Student: The target is UPF0122 protein B5F80_07905 from Bacillota: MLEDVVRKGRLLDIYGPLLTERQRRCMEMYFEMDLSLTEIGEELNISRQGAYDMLRRASRSLEEYEERLHLLARNDAAREKLDQAAALLEQGTAEQIEQAAHILKEIEL

The starting nanobody, numbered sequentially along its chain, is: QVQLQESGGGLVMTGGSLRLSCAVSGRTFYLDYMAWFRQAPGKEREFVSGMNLLINKTYSADSVKDRFTISRDKTKNTVYLQMNSLKPEDTAVYYCAAGDYFSEDTFEAVSGFDYWGQGTQVTVSS

Computed backbone of the complex, before any changes:
């Protein structure tokens, strides 16, 4: 469950603007605010099943966007390289500064 | 396109335990619901336990709810059925099944599942 919440939140941050406002609100209420499907239904004036269906459609859309665009995966790869460069700069030798610069030049966006 | 492969079946004595595994491959984010069914000789397939993959809510048949537990390891794309306190009447071929739409009204129906594994035999001896 925690893994799903983290992943859904990250996908929502990247691709949320591509969802309808109601889909985005539904995803936020469930995965970020920990509301039940019943509570979401009450908030959106739809049934519990309707809230489930909206969550299902939104979740699938986010995964389809990632399958086609890979922005989350690219972000993770870039972050890994940024972290490596930052660690080198904390040590701060001339060699480490040069290594950090090379790593930063290899980031693909 | 989803593929399911069961494992972990075998012979066990009454009172014993087994853990069944269902390895899931393919485009698994399209799946809503997975379940275990079983079929004893001369009987129809019957629902054992299921899990909604989006909300992680589980369901079990009354006959097994105190003894069997369904769970998932998302990092391994595997669904498990932990079977404790096994009885001779639990003897059956156990099938893993998956579907792309979940409904609380029909979650026990065979017709609600699009993908099926090959089955694994569980035999509980006296």
């Amino acid at each position: 469950m925690l893994e799903d919440v983290v992943r859904k939140g990250r996908l929502l941050d990247i691709y949320g603007p591509l969802l309808t406002e109601r889909q985005r609100r539904c995803m936020e209420m469930y995965f970020e605010m920990d509301l039940s499907l019943t509570e979401i239904g009450e908030e959106l004036n739809i049934s519990r099943q309707g809230a489930y269906d909206m969550l299902r459609r939104a979740s699938r859309s986010l995964e389809e966007y990632e399958e086609r665009l890979h922005l989350l995966a690219r972000n993770d790869a870039a972050r890994e390289k940024l972290d490596q460069a930052a660690a080198l700069l904390e040590q701060g030798t001339a060699e480490q500064i040069e290594q950090a610069a090379h790593i930063l030049k290899e980031i693909e966006l | 396109q989803v593929q399911l492969q069961e494992s972990g079946g075998g012979l066990v004595m009454t009172g014993g335990s087994l853990r069944l595994s269902c390895a899931v491959s393919g485009r698994t984010f399209y799946l809503d619901y997975m379940a275990w069914f079983r079929q004893a000789p001369g009987k129809e397939r019957e629902f054992v336990s299921g899990m909604n993959l989006l909300i992680n809510k589980t369901y079990s048949a009354d006959s097994v709810k105190d003894r069997f537990t369904i769970s998932r390891d998302k990092t391994k794309n595997t669904v498990y059925l932990q079977m404790n306190s096994l009885k001779p009447e639990d003897t059956a071929v156990y099938y893993c099944a998956a579907g792309d739409y979940f409904s609380e009204d029909t979650f026990e129906a065979v017709s609600g599942f699009d993908y099926w594994g090959q089955g694994t035999q569980v035999t509980v001896s006296s």

Tutor: All structures and effects on binding here come from computational prediction, not laboratory measurement.

Student: What does D100->S + F102->W do in the nanobody's CDR3? D100's backbone hydrogen-bonds to target R56 and R60, and F102 packs on target Y52.

Tutor: It is predicted to improve binding and becomes the current lead. S100 keeps both bonds, which need no acidic side chain. W102 still meets target Y52 and adds a backbone hydrogen bond to target Q49, as does binder E104. The larger ring may seat the loop better, though either replacement could be responsible.

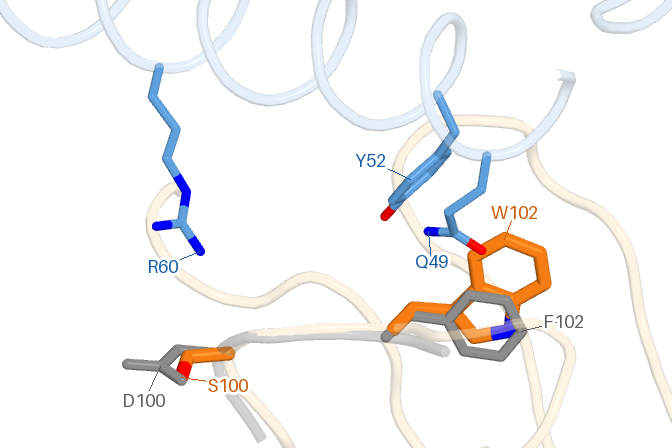
D100->S + F102->W near target Q49, Y52 and R60, with old side chains gray, new ones orange and target residues blue. Here and below, any dashes link polar atoms that lie close in one sampled model; the text goes by what most predictions agree on, which may be fewer bonds.

Student: And F29->L + D32->G in CDR1? F29 lies against target E63, E64 and E67. D32 hydrogen-bonds to target Y52 and forms salt bridges with target R56 and R60.

Tutor: The predicted effect is strongly negative, and no reliable binding arrangement emerges. Glycine cannot pair with the arginines, a likely cost, although F29 shrinks too.

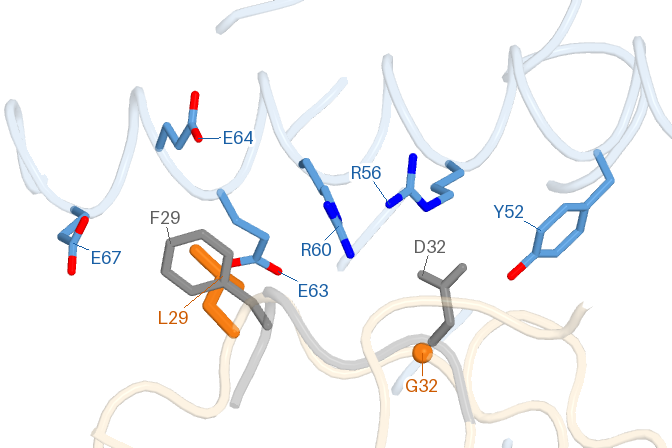
F29->L + D32->G overlaid on the earlier pose, near target Y52, R56, R60, E63, E64 and E67.

Student: What about Y33->M in CDR1 + V110->E in CDR3? Neither old residue steadily touches the target.

Tutor: This variant comes out ahead in the prediction and is the new current lead. Neither new residue makes steady contact, though binder D32 now packs on target Y52. The contacts leave the gain largely unexplained.

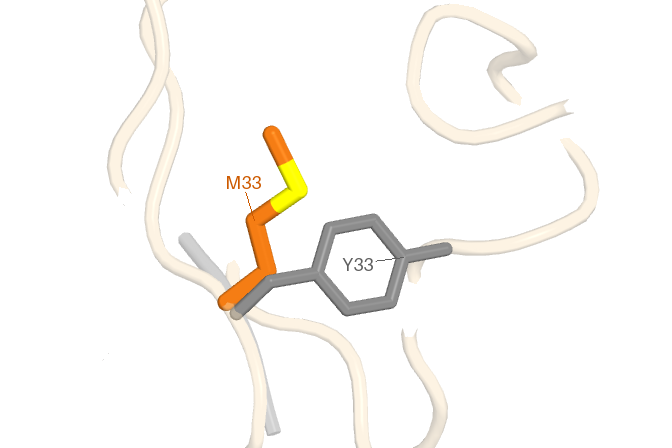
Y33->M, with no target residue close enough to draw.

Student: How does F29->Y + E104->N fare? F29 rests on the target's glutamates, while E104 has a salt bridge to target R48 and its backbone bond to target Q49.

Tutor: It is predicted to bind much more weakly. Y29 keeps the packing and adds a hydrogen bond to target E67, but N104 loses steady contact, and binder Y30, D32 and Y101 each lose an interaction. Removing the charge opposite target R48 is a plausible cause.

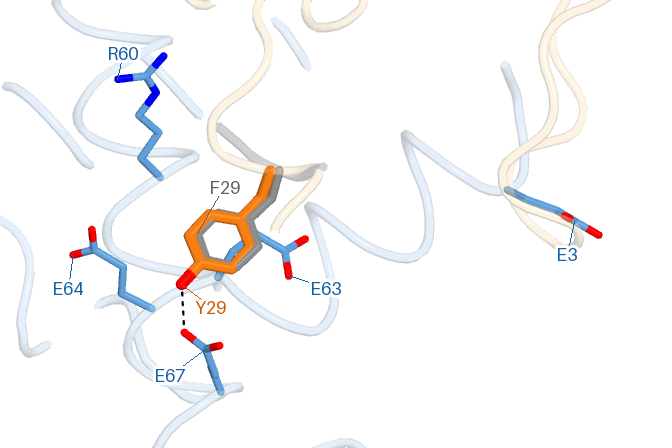
F29->Y beside target R60, E63, E64 and E67.

Student: Take F29->L + I55->V. Alongside F29's glutamate contacts, this involves CDR2, where I55 packs on target Y30, L37 and Y52.

Tutor: Predicted binding is essentially unchanged, so the current lead stays. L29 retains only target E63 and V55 loses target L37, while binder N56 gains a backbone bond to target Y30. Since L29 is tolerated here, D32->G looks the likelier cause of the earlier loss.

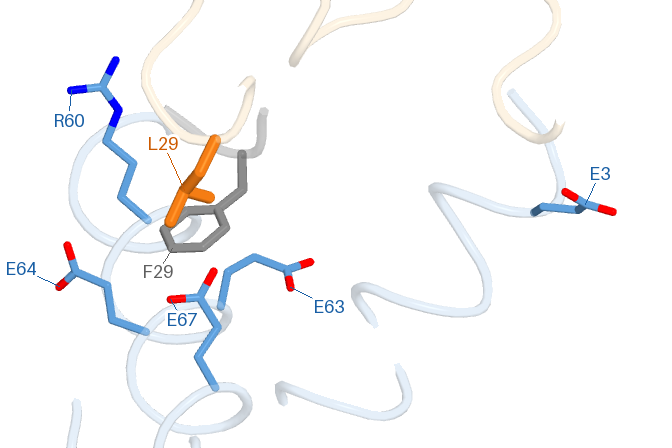
F29->L beside target R60, E63, E64 and E67.

Student: What happens with N56->D + Y101->V? N56 has no steady contact in the current lead. Y101 hydrogen-bonds to target Q49 and D53 and lies against target D53 and R56.

Tutor: The pair is predicted to impair binding. D56 sits near target D4, a like charge, and V101 only grazes target R56. Repulsion, loss of the ring's broad contact, or both could explain it.

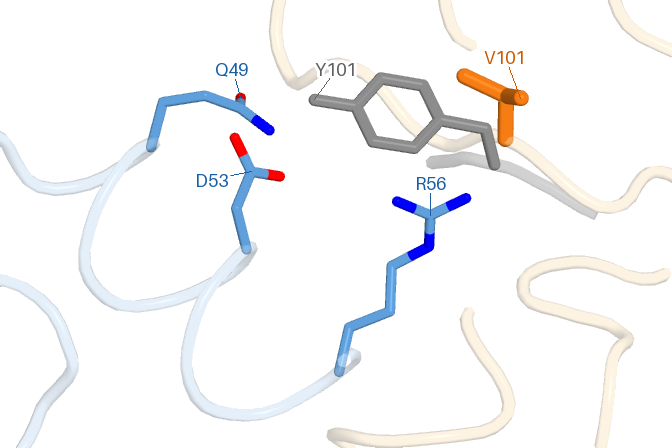
Y101->V near target Q49, D53 and R56.

Student: And T28->W + E104->Q? T28 in CDR1 has no steady partner, and E104 holds target R48 and Q49.

Tutor: It comes out behind in the prediction. W28 just brushes target E63. Q104 hydrogen-bonds to target R48, but a neutral amide probably substitutes poorly for a charged partner.

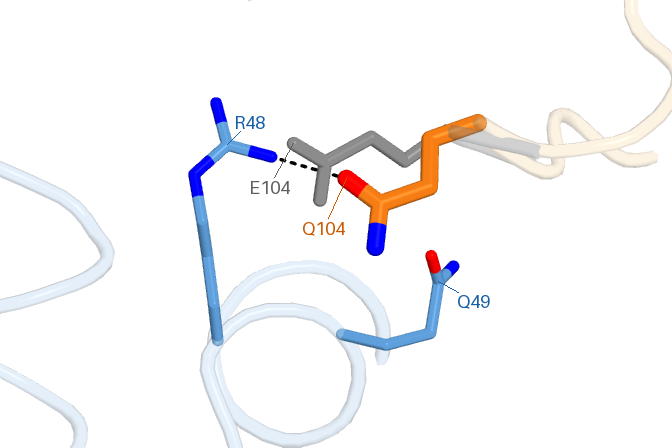
E104->Q near target R48 and Q49.

Student: At those same positions, what about T28->N + E104->K?

Tutor: The predicted effect is negative and large, with no dependable pose. Lysine would put a positive charge opposite target R48. That fits a preference for an acid at 104, though no variant changes it alone.

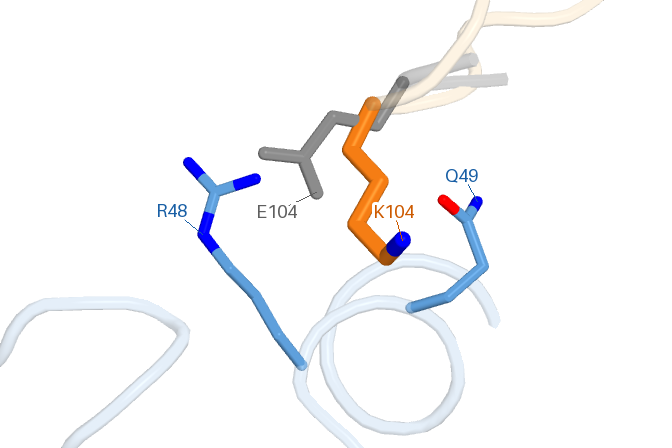
E104->K with target R48 and Q49.

Student: What does L31->A + L54->V do? L31 lightly touches target R60, and L54 in CDR2 nestles against target Y52, L55 and R56.

Tutor: It is predicted to bind more weakly. A31 has no steady contact. V54 keeps its partners and CDR2 gains backbone bonds to target K8 and Y30, but binder R27 loses its salt bridge to target E67, and F29 leaves target E63 and E64. The CDR1 losses may outweigh those gains.

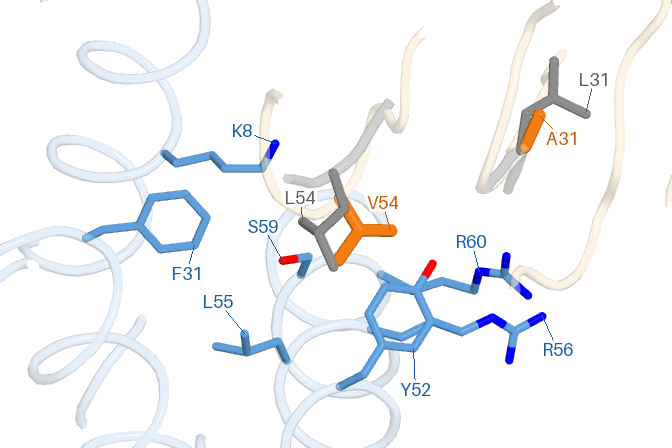
L31->A + L54->V near target K8, Y52, L55, R56 and R60.

Student: How about Y30->F + D32->N? Binder Y30 packs on and hydrogen-bonds to target R60 and E64, the former through its backbone. D32 pairs with target R56 and R60.

Tutor: This falls far behind in the prediction, and its placement is uncertain. The shapes barely change, but a hydroxyl and a charge disappear, suggesting that polar chemistry matters here.

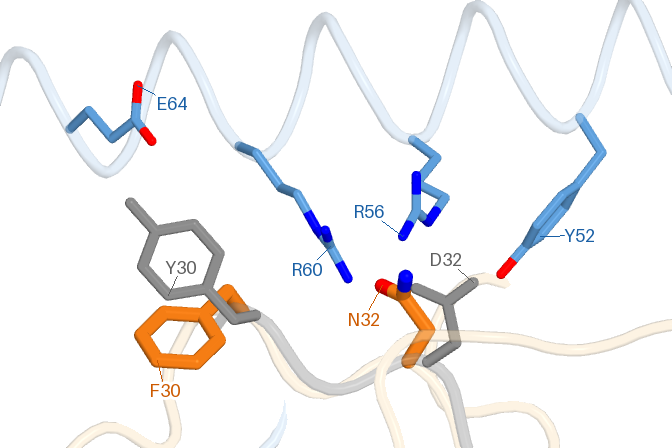
Y30->F + D32->N overlaid on the earlier pose, near target Y52, R56, R60 and E64.

Student: And L54->D + S100->Q? L54 sits on target Y52, L55 and R56, while S100's backbone bonds to target R56 and R60.

Tutor: It is predicted to impair binding severely, leaving no trustworthy pose. Burying aspartate against a largely nonpolar patch is probably costly, and glutamine might crowd position 100.

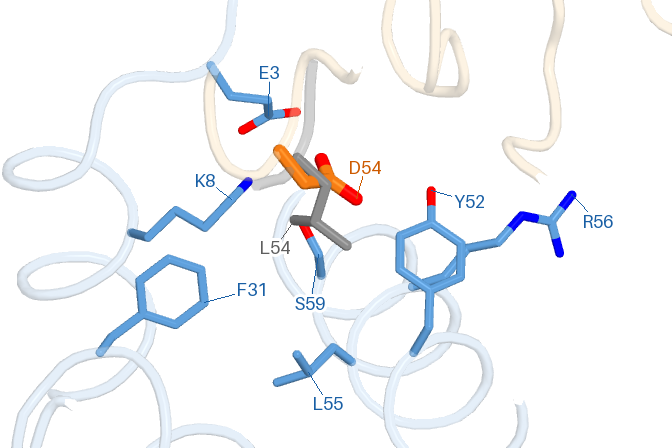
L54->D overlaid on the earlier pose, near target F31, Y52, L55 and R56.

Student: What about L54->Q + I55->E? Together the old residues cover target Y30, L37, Y52, L55 and R56.

Tutor: Much weaker binding is predicted, with no settled arrangement. Both new side chains favor water, so they likely make poor partners for these rings and leucines.

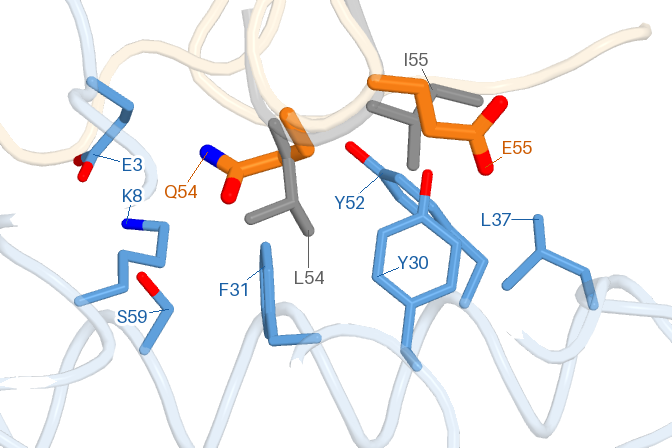
L54->Q + I55->E overlaid on the earlier pose, near target Y30, F31, L37 and Y52.

Student: Take L31->N + W102->T. L31 skims target R60, and W102 packs on target Y52 with a backbone bond to target Q49.

Tutor: The predicted effect is strongly negative. N31 makes no steady contact and T102 scarcely reaches target Q49. Binder D32 also loses its packing and its salt bridge to target R60. Threonine is probably too small to cover target Y52, though N31 may also unsettle neighboring D32.

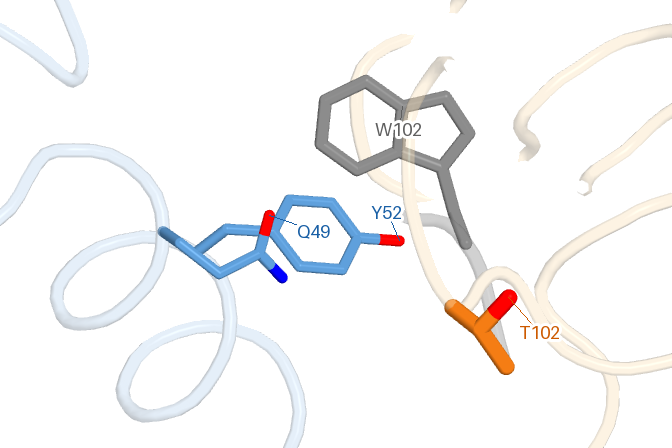
W102->T near target Q49 and Y52.

Student: How does D32->S + L53->I do? D32 engages target Y52, R56 and R60, and L53 touches target L2.

Tutor: It comes out far behind in the prediction, without a credible pose. Serine can hydrogen-bond but cannot form salt bridges, which seems a bigger change than exchanging leucine for its isomer.

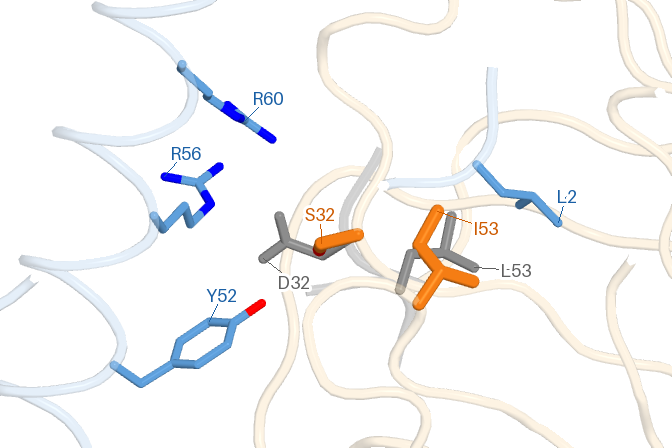
D32->S + L53->I overlaid on the earlier pose, near target L2, Y52, R56 and R60.

Student: And L31->G + N56->P? L31 has its light touch on target R60, and N56 has no steady partner.

Tutor: This is predicted to impair binding. G31 still grazes target R60, and P56 packs on target M1, D4, V5 and F31. But the nanobody shifts, binder R27 loses target E67, and F29 loses target E63 and E64. The new patch apparently fails to compensate.

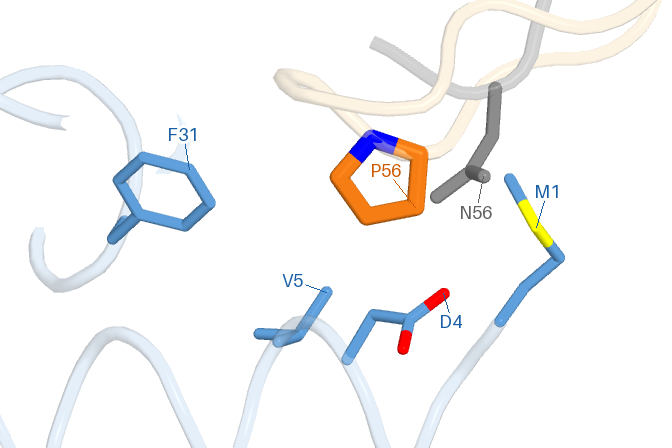
N56->P against target M1, D4, V5 and F31.

Student: What about T28->F + D32->W? T28 lacks steady contact, while D32 bridges the two target arginines.

Tutor: The variant is predicted to bind far more weakly, and its position is unresolved. Tryptophan removes the charge and may be too bulky for that site.

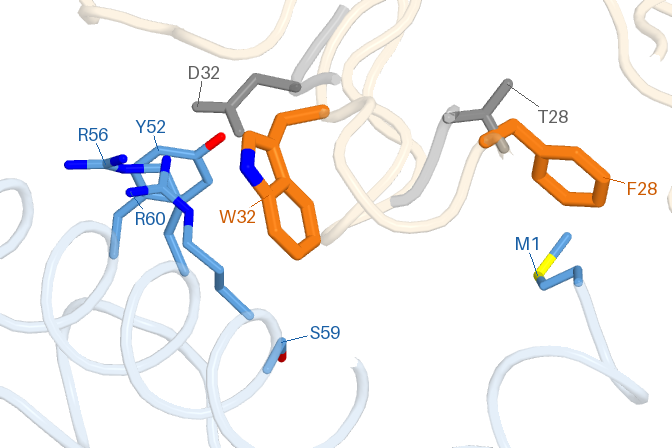
T28->F + D32->W with target Y52, R56, S59 and R60.

Student: And D32->N + L54->K? Both old residues contact target Y52 and R56, with D32 also reaching target R60 and L54 target L55.

Tutor: A large negative effect is predicted, with no convincing pose. An acid disappears and a positive charge arrives beside target R56, so both replacements plausibly hurt.

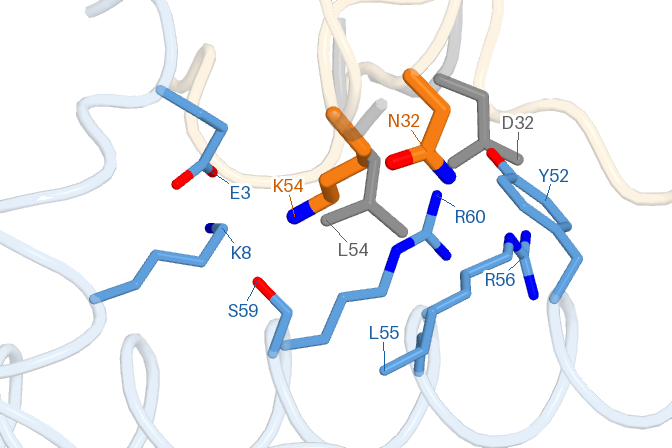
D32->N + L54->K overlaid on the earlier pose, near target Y52, L55, R56 and R60.

Student: What does D32->W + N52->V do? Like D32, binder N52 hydrogen-bonds to and packs on target Y52.

Tutor: It lands far behind in the prediction and cannot be placed reliably. Both side-chain bonds to the tyrosine would presumably go, along with the salt bridges. N52's own share remains unknown.

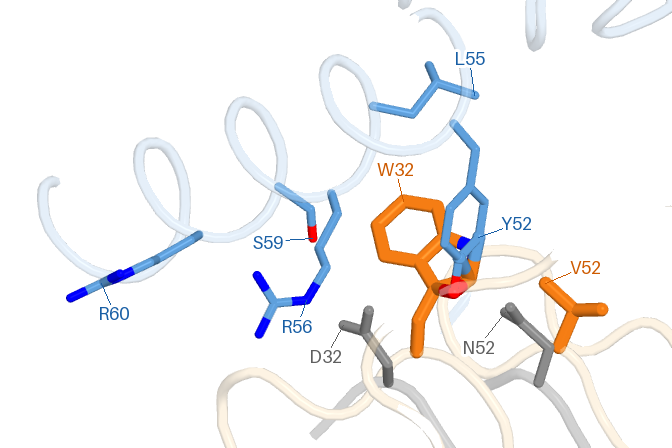
D32->W + N52->V with target Y52, L55, R56 and R60.

Student: How about G99->L + S103->D in CDR3? G99 has no steady contact, and S103 only brushes target Q49.

Tutor: It is predicted to bind more tightly and becomes the current lead. L99 makes no steady contact and D103 still just brushes target Q49. Binder S100 even loses its bond to target R56, and Y101 its bonds to target Q49 and D53. The contacts don't explain the gain, though leucine might stiffen the loop.

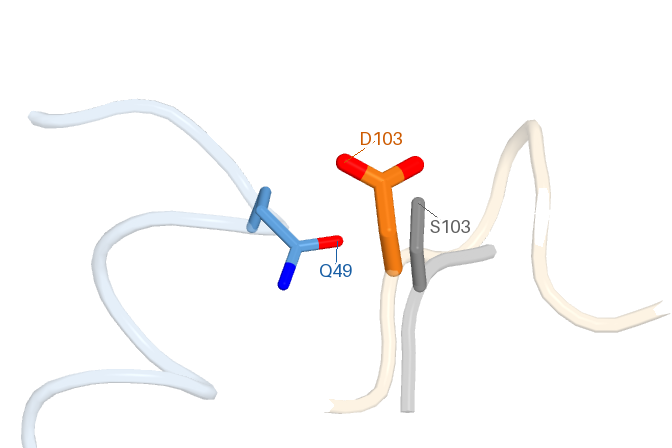
S103->D beside target Q49.

Student: Which design is best overall?

Tutor: That one, which is far ahead of the start in the prediction and has a confidently modelled interface. It carries Y33->M + G99->L + D100->S + F102->W + S103->D + V110->E: QVQLQESGGGLVMTGGSLRLSCAVSGRTFYLDMMAWFRQAPGKEREFVSGMNLLINKTYSADSVKDRFTISRDKTKNTVYLQMNSLKPEDTAVYYCAALSYWDEDTFEAESGFDYWGQGTQVTVSS

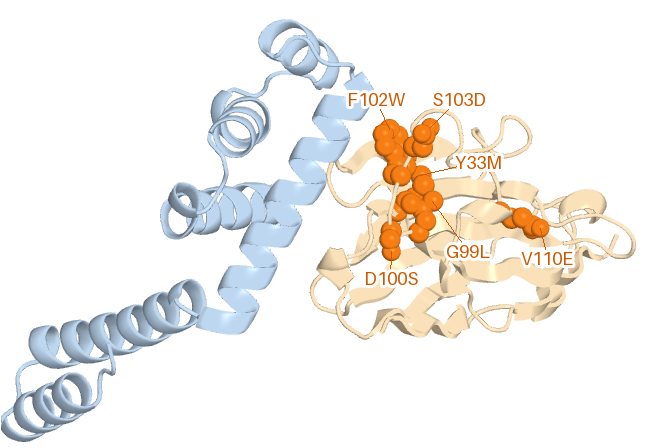
The final complex, with the target pale blue, the binder pale orange and side chains that differ from the start as orange spheres.

Student: So what does this target want from a binder?

Tutor: The predictions favor acids facing its arginines: binder D32 for target R56 and R60, and binder E104 for target R48. They favor nonpolar side chains at binder 54 and 55 against target Y30, L37, Y52 and L55, with aromatic rings at 101 on target R56 and 102 on target Y52. Binder N52 adds a hydrogen bond to that tyrosine, while R27, F29 and Y30 hold the target helix from R60 to E67, with leucine tolerated at 29.

They disfavor removing either acid, putting polar or charged groups at 54 and 55, shrinking the CDR3 rings, and gaining CDR2 contacts at CDR1's expense. Because the replacements come in pairs, each single-position preference remains an inference.